Substitutions in a minibinder against a DUF6036 domain-containing protein

The target is a DUF6036 domain-containing protein from Verrucomicrobiota.

Target sequence: MAHESESEPRTITSRFEKLLVTLARSDVDFCVVGGLAVVLNGYVRVTEDVDILVNPERANLERLLAALRGWGEGWARELTPEDFPVQEGSVRIGEQEFDLDIFVQMRGHTLEGFRPVLRFFESAGARIPYLGPDGLILLKQDSWREKDRRDVQAMREALQAEQGSKQP

Starting binder sequence: PPLPPRLEFRFGRVVLTFNPRGVRDEEDLIAFLANILRQVDAKRAAGPDEAAESLRDFLREQFGEEAVAEAEAR

Predicted complex (target, then binder):
Amino acid sequence: MAHESESEPRTITSRFEKLLVTLARSDVDFCVVGGLAVVLNGYVRVTEDVDILVNPERANLERLLAALRGWGEGWARELTPEDFPVQEGSVRIGEQEFDLDIFVQMRGHTLEGFRPVLRFFESAGARIPYLGPDGLILLKQDSWREKDRRDVQAMREALQAEQGSKQP
Amino acid sequence: PPLPPRLEFRFGRVVLTFNPRGVRDEEDLIAFLANILRQVDAKRAAGPDEAAESLRDFLREQFGEEAVAEAEAR
């Protein structure tokens, strides 16, 4: 009903926003995926980590790592572009604030393939890209995990609600 | 037997993860293993040691000696 979600996004996402704004301002080519993206699409639930899907081009990885050098205790400084998988896989950086998981490909999908279904939110003058419901369904729909099944259902409901608003 | 859902290699606070989900045939498997060997060996830096042999023994147990040998040859 009234007030429910519009004032809540900053409560749930605020702890992650400084990092995401830094990435966007550094011209890193990325999008938010995983649980945080589910929350950004309107399904309110606990999420503890940040998951991003990035363009694996070397120049982008260099911008990413440069942007991360000052985050937390600086554990990202242990990384080089060569540490990133060329196929399925991830790099996780465990900081005290939260973990960051970085993917270059997820279930055969790349950031380039997902560009038509990216959404954006504004924070501190930056546009933060995140994966929309269609993309999240593609990543989670065959998961055996109950959490992922609930996320998929929530994303299908979000799409249905948007169809009712006549958004060509 | 089914492949594990993912392999993780920890280097302090950094974890490298490799997901075999996309492996559908022998060529995909060899490429997947070659990628693990390249990236994990490069990150360990040091010359041959117990850790390097442990990685190869682990991969042989999980994926078979022939696949690992072919991946090493790449």
């Amino acid at each position: 009903m009234a007030h429910e979600s519009e004032s809540e996004p900053r409560t749930i996402t605020s702890r992650f926003e400084k990092l995401l704004v830094t990435l966007a301002r550094s011209d890193v080519d990325f999008c938010v995926v995983g649980g945080l993206a589910v929350v950004l699409n309107g399904y309110v639930r606990v999420t503890e980590d940040v998951d991003i899907l990035v363009n694996p081009e070397r120049a982008n990885l260099e911008r990413l790592l440069a942007a991360l050098r000052g985050w937390g205790e600086g554990w990202a400084r242990e990384l080089t572009p060569e540490d990133f998988p060329v196929q399925e896989g991830s790099v996780r950086i465990g900081e005290q604030e939260f973990d960051l998981d970085i993917f270059v490909q997820m279930r055969g999908h790349t950031l380039e393939g997902f560009r038509p279904v990216l959404r954006f939110f504004e924070s501190a003058g930056a546009r933060i890209p995140y994966l929309g419901p269609d993309g999240l369904i593609l990543l989670k729909q065959d998961s055996w995990r109950e959490k992922d099944r609930r996320d998929v259902q929530a994303m299908r409901e979000a799409l249905q609600a948007e169809q009712g608003s006549k958004q060509p | 037997p089914p492949l594990p859902p993912r392999l993780e290699f920890r280097f302090g606070r950094v974890v490298l993860t490799f997901n075999p989900r996309g492996v559908r045939d022998e060529e995909d498997l060899i490429a997947f293993l070659a990628n693990i060997l390249r990236q994990v060996d490069a990150k360990r830096a040091a010359g041959p040691d117990e850790a390097a042999e442990s990685l190869r023994d682990f991969l042989r147990e999980q994926f078979g000696e022939e696949a690992v040998a072919e991946a090493e040859a790449r």

Nothing here was measured; every structure and outcome is a computer prediction.

We begin with the starting binder as our template and make V15A, R21Y and F32I. V15 pairs its backbone with target R92, R21 lies against the like-charged target R107, and F32 grazes target Q87. Predicted binding is weaker. The mutant cannot be placed reliably on the target, so contacts offer no explanation.

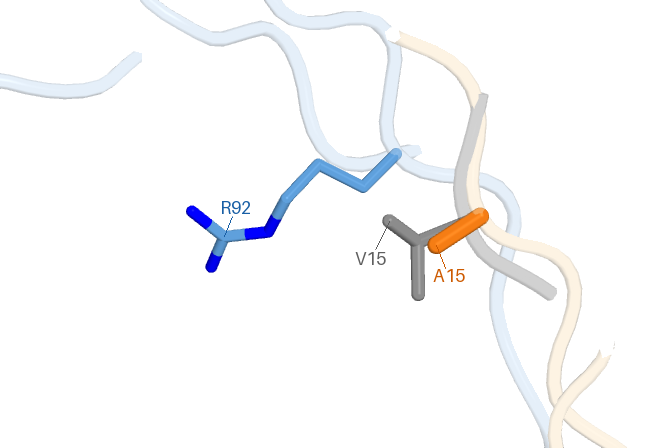
V15A beside target R92, with the old side chain gray, the new one orange and the target's residues blue. These views use one predicted model apiece and draw its polar contacts as dashes; the text follows the consensus of the predictions, so the two can differ.

Next come R13E, L16A and K43L. R13 rests on target W75 and G94, L16 covers target V91, and K43 forms a salt bridge with target D83 and a hydrogen bond to the backbone of target E78. Here predicted binding is much weaker, and no dependable arrangement emerges. Leucine cannot make lysine's polar bonds and alanine offers less nonpolar surface, so either loss could contribute.

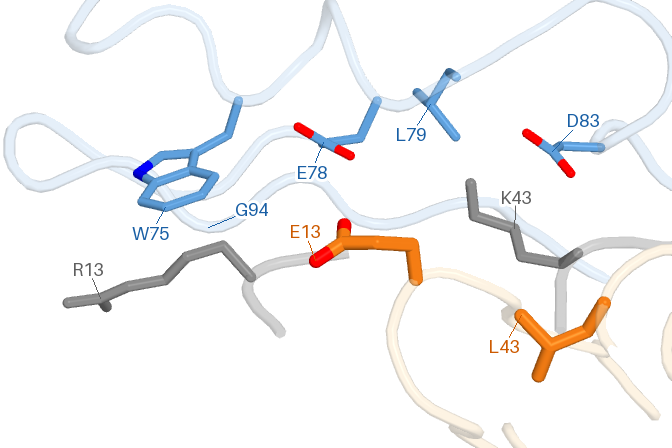
R13E and K43L, overlaid on the template's pose, with target W75, E78, D83 and G94.

On the binder's first helix we try N35L and R38N. Both original residues brush target V86, and R38 also brushes target E82. The result is weaker predicted binding. The mutant's position is uncertain, and such faint contacts hardly account for the loss.

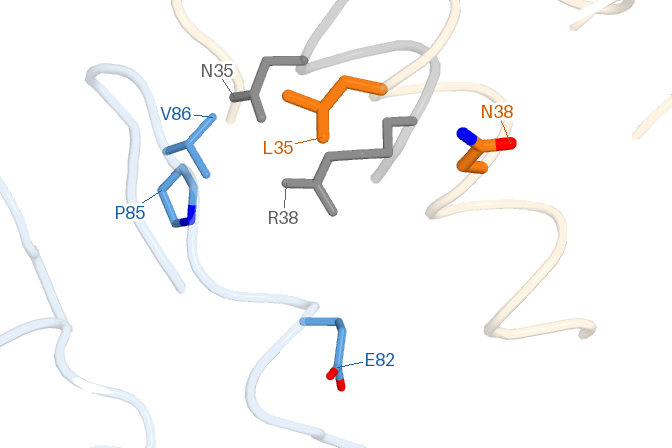
N35L and R38N near target E82, P85 and V86.

Now take R13T, T17Y and K43Y. R13 lies on target W75 and G94, K43 holds target E78 and D83, and T17 nestles against target S90, bonding through both backbone and side chain. Predicted binding becomes far weaker, leaving no trustworthy complex to inspect. The lost salt bridge is one suspect, and the bulk of the tyrosines is another.

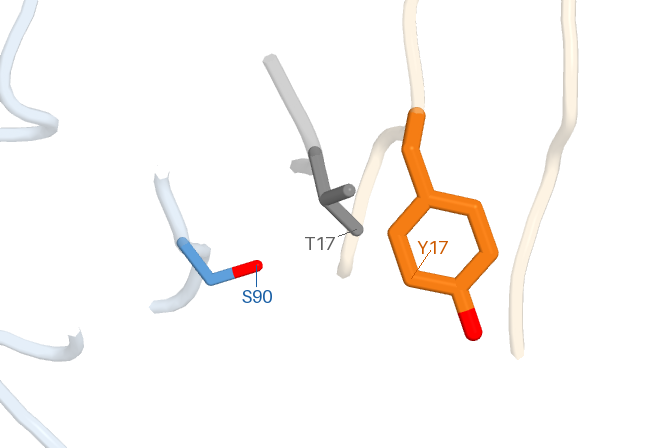
T17Y, overlaid on the template's pose, beside target S90.

R24K and P48L change two binder loop residues that make no lasting contact with the target. Predicted binding is much stronger, and this mutant becomes the template. K24 remains free, but L48 leans on target E78. Binder F11, V14 and L16 gain contacts with target E78, W75 and D83, respectively, and binder R21 no longer has its charge near target R107. Leucine probably helps by covering the hydrocarbon stem of the glutamate, although it is not tested alone.

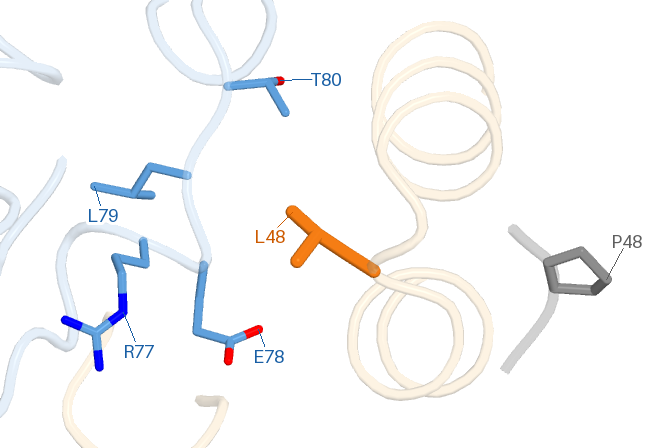
P48L, with the earlier binder overlaid on the new pose, near target R77, E78, L79 and T80.

To this we add V14L, I36N and Q39A. V14, on the second strand, touches target W75 and L79. On the first helix, I36 has no regular partner, while Q39 meets target E82 and hydrogen-bonds to target D83. This gives stronger predicted binding and a new template. L14 keeps valine's contacts and also reaches target E78 and I93, suggesting that the longer side chain fills this patch better. A39 retains only target E82, while binder F11 picks up target W75 and binder A42 picks up target T80.

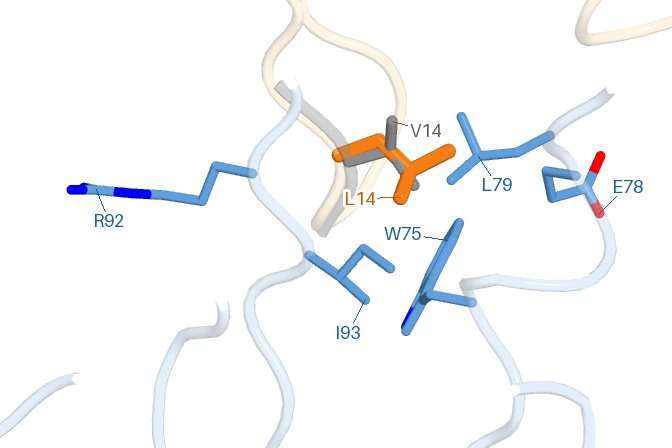
V14L among target W75, E78, L79 and I93.

What about N19D and D25T? N19 lies against target E88 and pairs with its backbone, while D25 has no persistent contact. Predicted binding is essentially unchanged, so the template stays. D19 brings a negative charge near the glutamate, but the backbone bond survives, which may be why the substitution is tolerated.

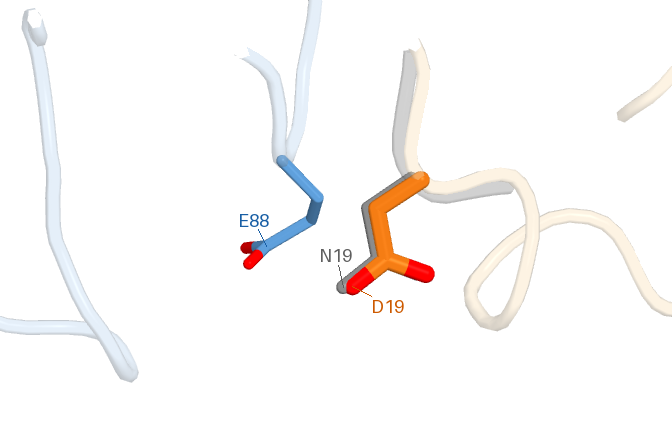
N19D beside target E88.

Another mutant combines N19D with T17I and V23I. T17 and N19 pair with the backbones of target S90 and E88, and V23 has no stable partner. Predicted binding stays about level, and we keep the template. Both pairings persist, as does the lack of contact at position 23. Isoleucine, branched like threonine, plausibly suits the strand just as well.

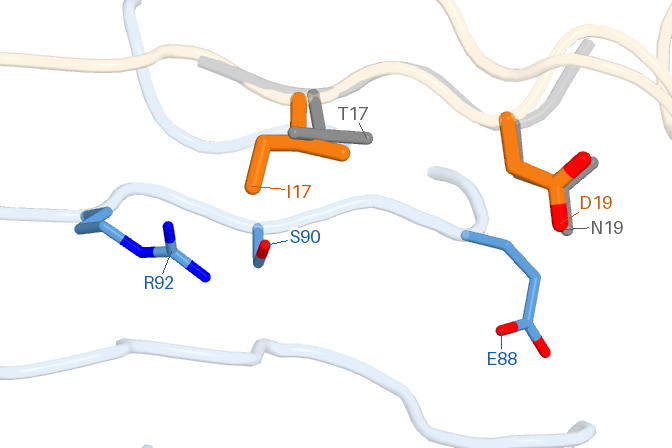
N19D and T17I with target E88, S90 and R92.

Consider V23Y and N35R, which replace that same loop valine and an asparagine that skims target E82. There is no real change in predicted binding, and neither is kept. Y23 finds no partner, while R35 settles against target V86. An added contact need not bring a gain.

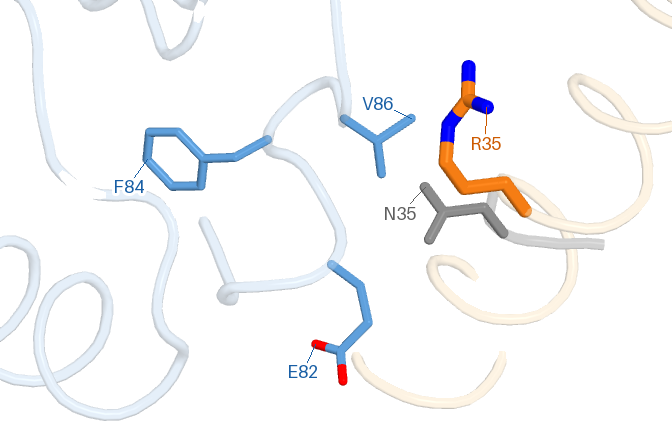
N35R near target E82, F84 and V86.

With R38Y and K43H, we replace an arginine that just reaches target E82 and the lysine that holds target E78 and D83. Predicted binding is far weaker. Y38 remains marginal, and H43 hydrogen-bonds to both of lysine's partners, but the salt bridge is gone. Binder F11 also leaves target W75 and E78. A mostly neutral histidine is probably a poor match for this acidic surface, though losing the arginine's charge may matter too.

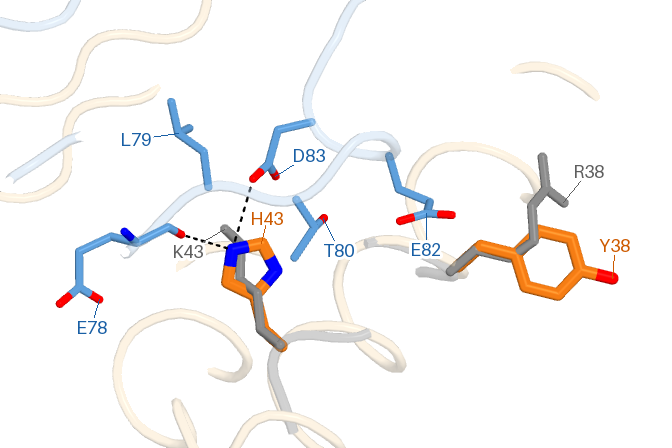
K43H and R38Y with target E78, E82 and D83.

We turn to R13Q, A39L and A42G. R13 sits on target W75 and G94, both alanines touch target E82, and A42 also touches target T80. The mutant shows much weaker predicted binding. Q13 preserves arginine's contacts and L39 adds target D83, but G42 loses its partners, and binder N19 loses its backbone bond to target E88. Glycine may loosen the helix, or the larger leucine may shift how it sits.

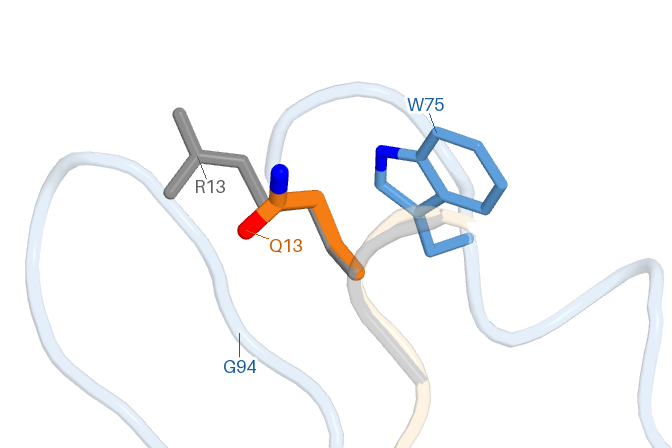
R13Q beside target W75 and G94.

Now we make L14V, T17I and N36I. L14 spans target W75, E78, L79 and I93, T17 pairs with target S90, and N36 has no consistent contact. Predicted binding comes out weaker. V14 falls short of target E78 and I93, and binder F11, A39 and A42 each lose packing, despite new contacts elsewhere. Since T17I was tolerated earlier, the two reversions are likelier causes, with the contacts pointing to position 14.

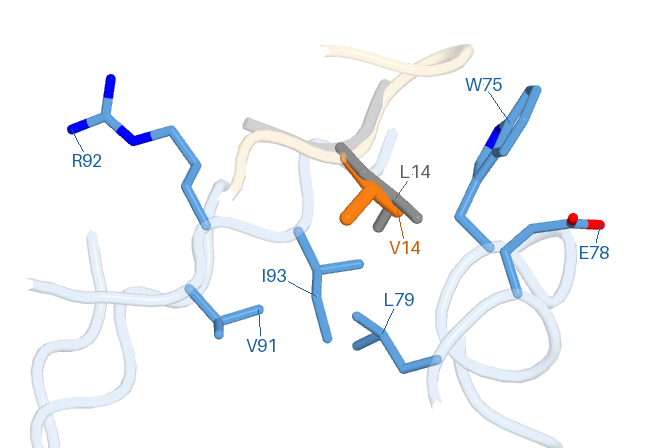
L14V among target W75, E78, L79 and I93.

R13Y and G22L both fall in binder loops, where R13 meets target W75 and G94 and G22 lightly touches target Q87. Together they make predicted binding weaker. Y13 keeps the same partners and L22 gains target E88, so the contacts leave this unexplained. Arginine's charge or glycine's flexibility may be missed.

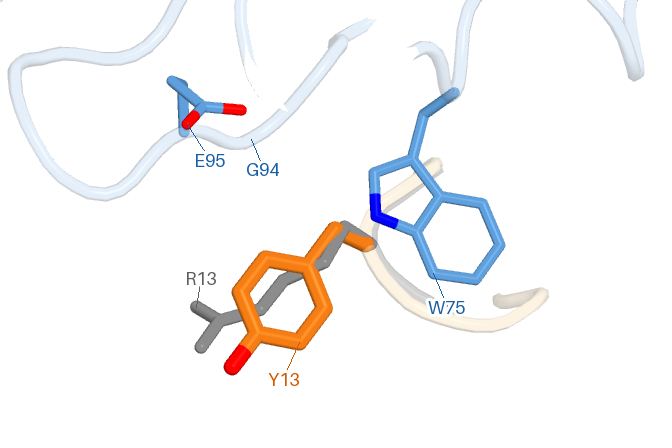
R13Y near target W75, G94 and E95.

The next mutant carries V15E, R38Q and L48F. V15 pairs with target R92, R38 grazes target E82, and L48 covers target E78. Much weaker binding is predicted. E15 keeps the backbone bond without forming a salt bridge, and Q38 stays peripheral. F48 reaches target R77 as well as E78, but binder F11 loses target W75 and E78, and binder L14 also loses that glutamate. Perhaps the larger ring displaces its neighbors.

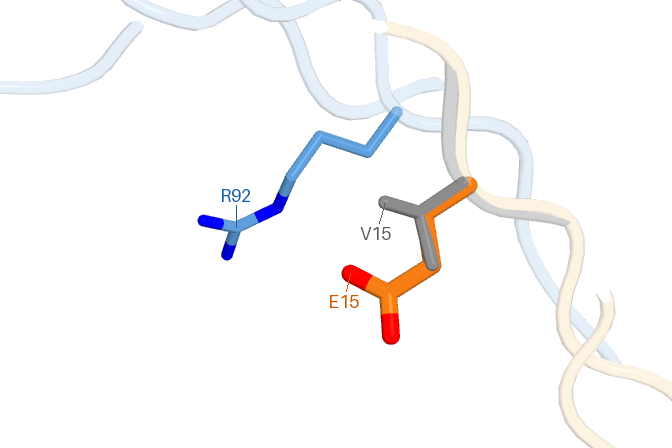
V15E beside target R92.

Then come V15T, P20L and D57R. Of the original residues, only V15 engages the target, through its backbone bond to R92. Predicted binding is stronger, so we adopt this mutant as the template. T15 keeps that bond, L20 and R57 make no sustained contact, and binder N19 gains a hydrogen bond to target E88. The benefit may be indirect, and we cannot assign it to one substitution.

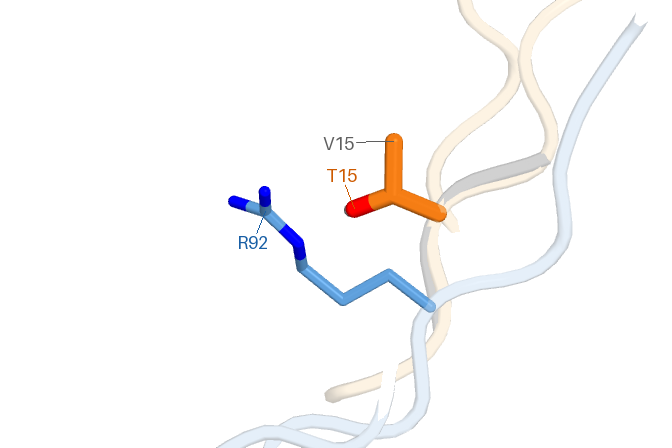
V15T beside target R92.

In this template we make R13W, L14A and K43L. R13 lies on target W75 and bonds to the backbone of target G94, L14 fills the patch around target L79 and I93, and K43 holds target E78 and D83. Predicted binding is far weaker, with no reliable placement of the binder. Shrinking the leucine while removing the lysine's charge probably takes away both packing and attraction.

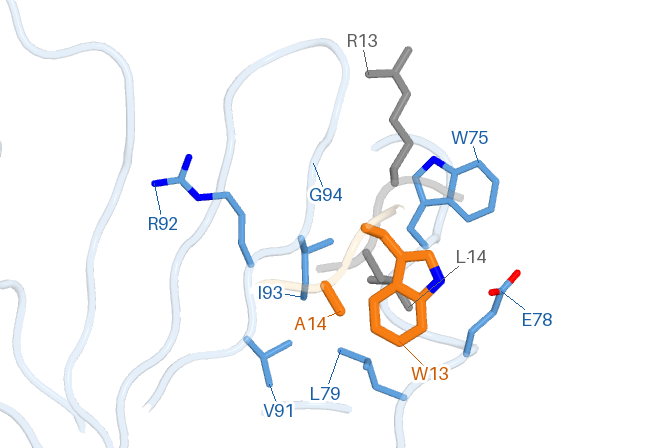
R13W and L14A with target W75, E78, L79, I93 and G94.

The best design overall carries V14L, V15T, P20L, R24K, I36N, Q39A, P48L and D57R. Its interface is modelled with confidence, and its predicted binding is much stronger than that of the starting binder.

Final sequence: PPLPPRLEFRFGRLTLTFNLRGVKDEEDLIAFLANNLRAVDAKRAAGLDEAAESLRRFLREQFGEEAVAEAEAR

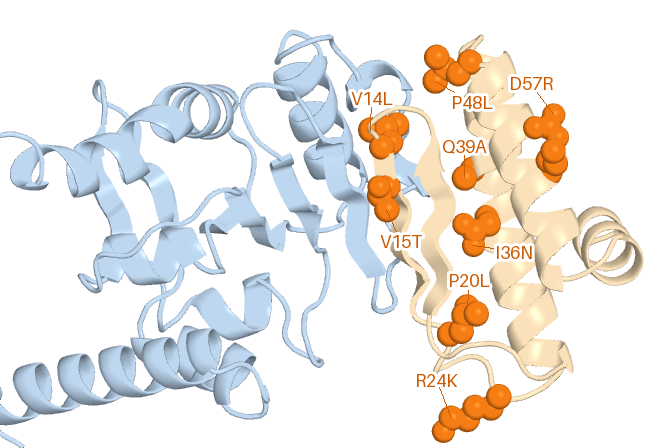
The final complex, with the target pale blue, the binder pale orange and side chains that differ from the start as orange spheres.

So what does this target want? The predictions favor backbone pairing from binder positions 13, 15, 17 and 19 to target G94, R92, S90 and E88, with some freedom of side chain at 17 and 19. They also favor nonpolar packing, with binder F11, L14 and L48 gathered around target W75, E78 and L79, and binder L16 on target V91. On the helix, they favor alanines at 39 and 42 against target E82, and lysine at 43 opposite target D83.

The predictions argue against shortening L14 or L16, placing glycine at 42 or phenylalanine at 48, and removing the positive charge of binder R13, R38 or K43. Each of those substitutions comes with others, so these cautions remain inferences.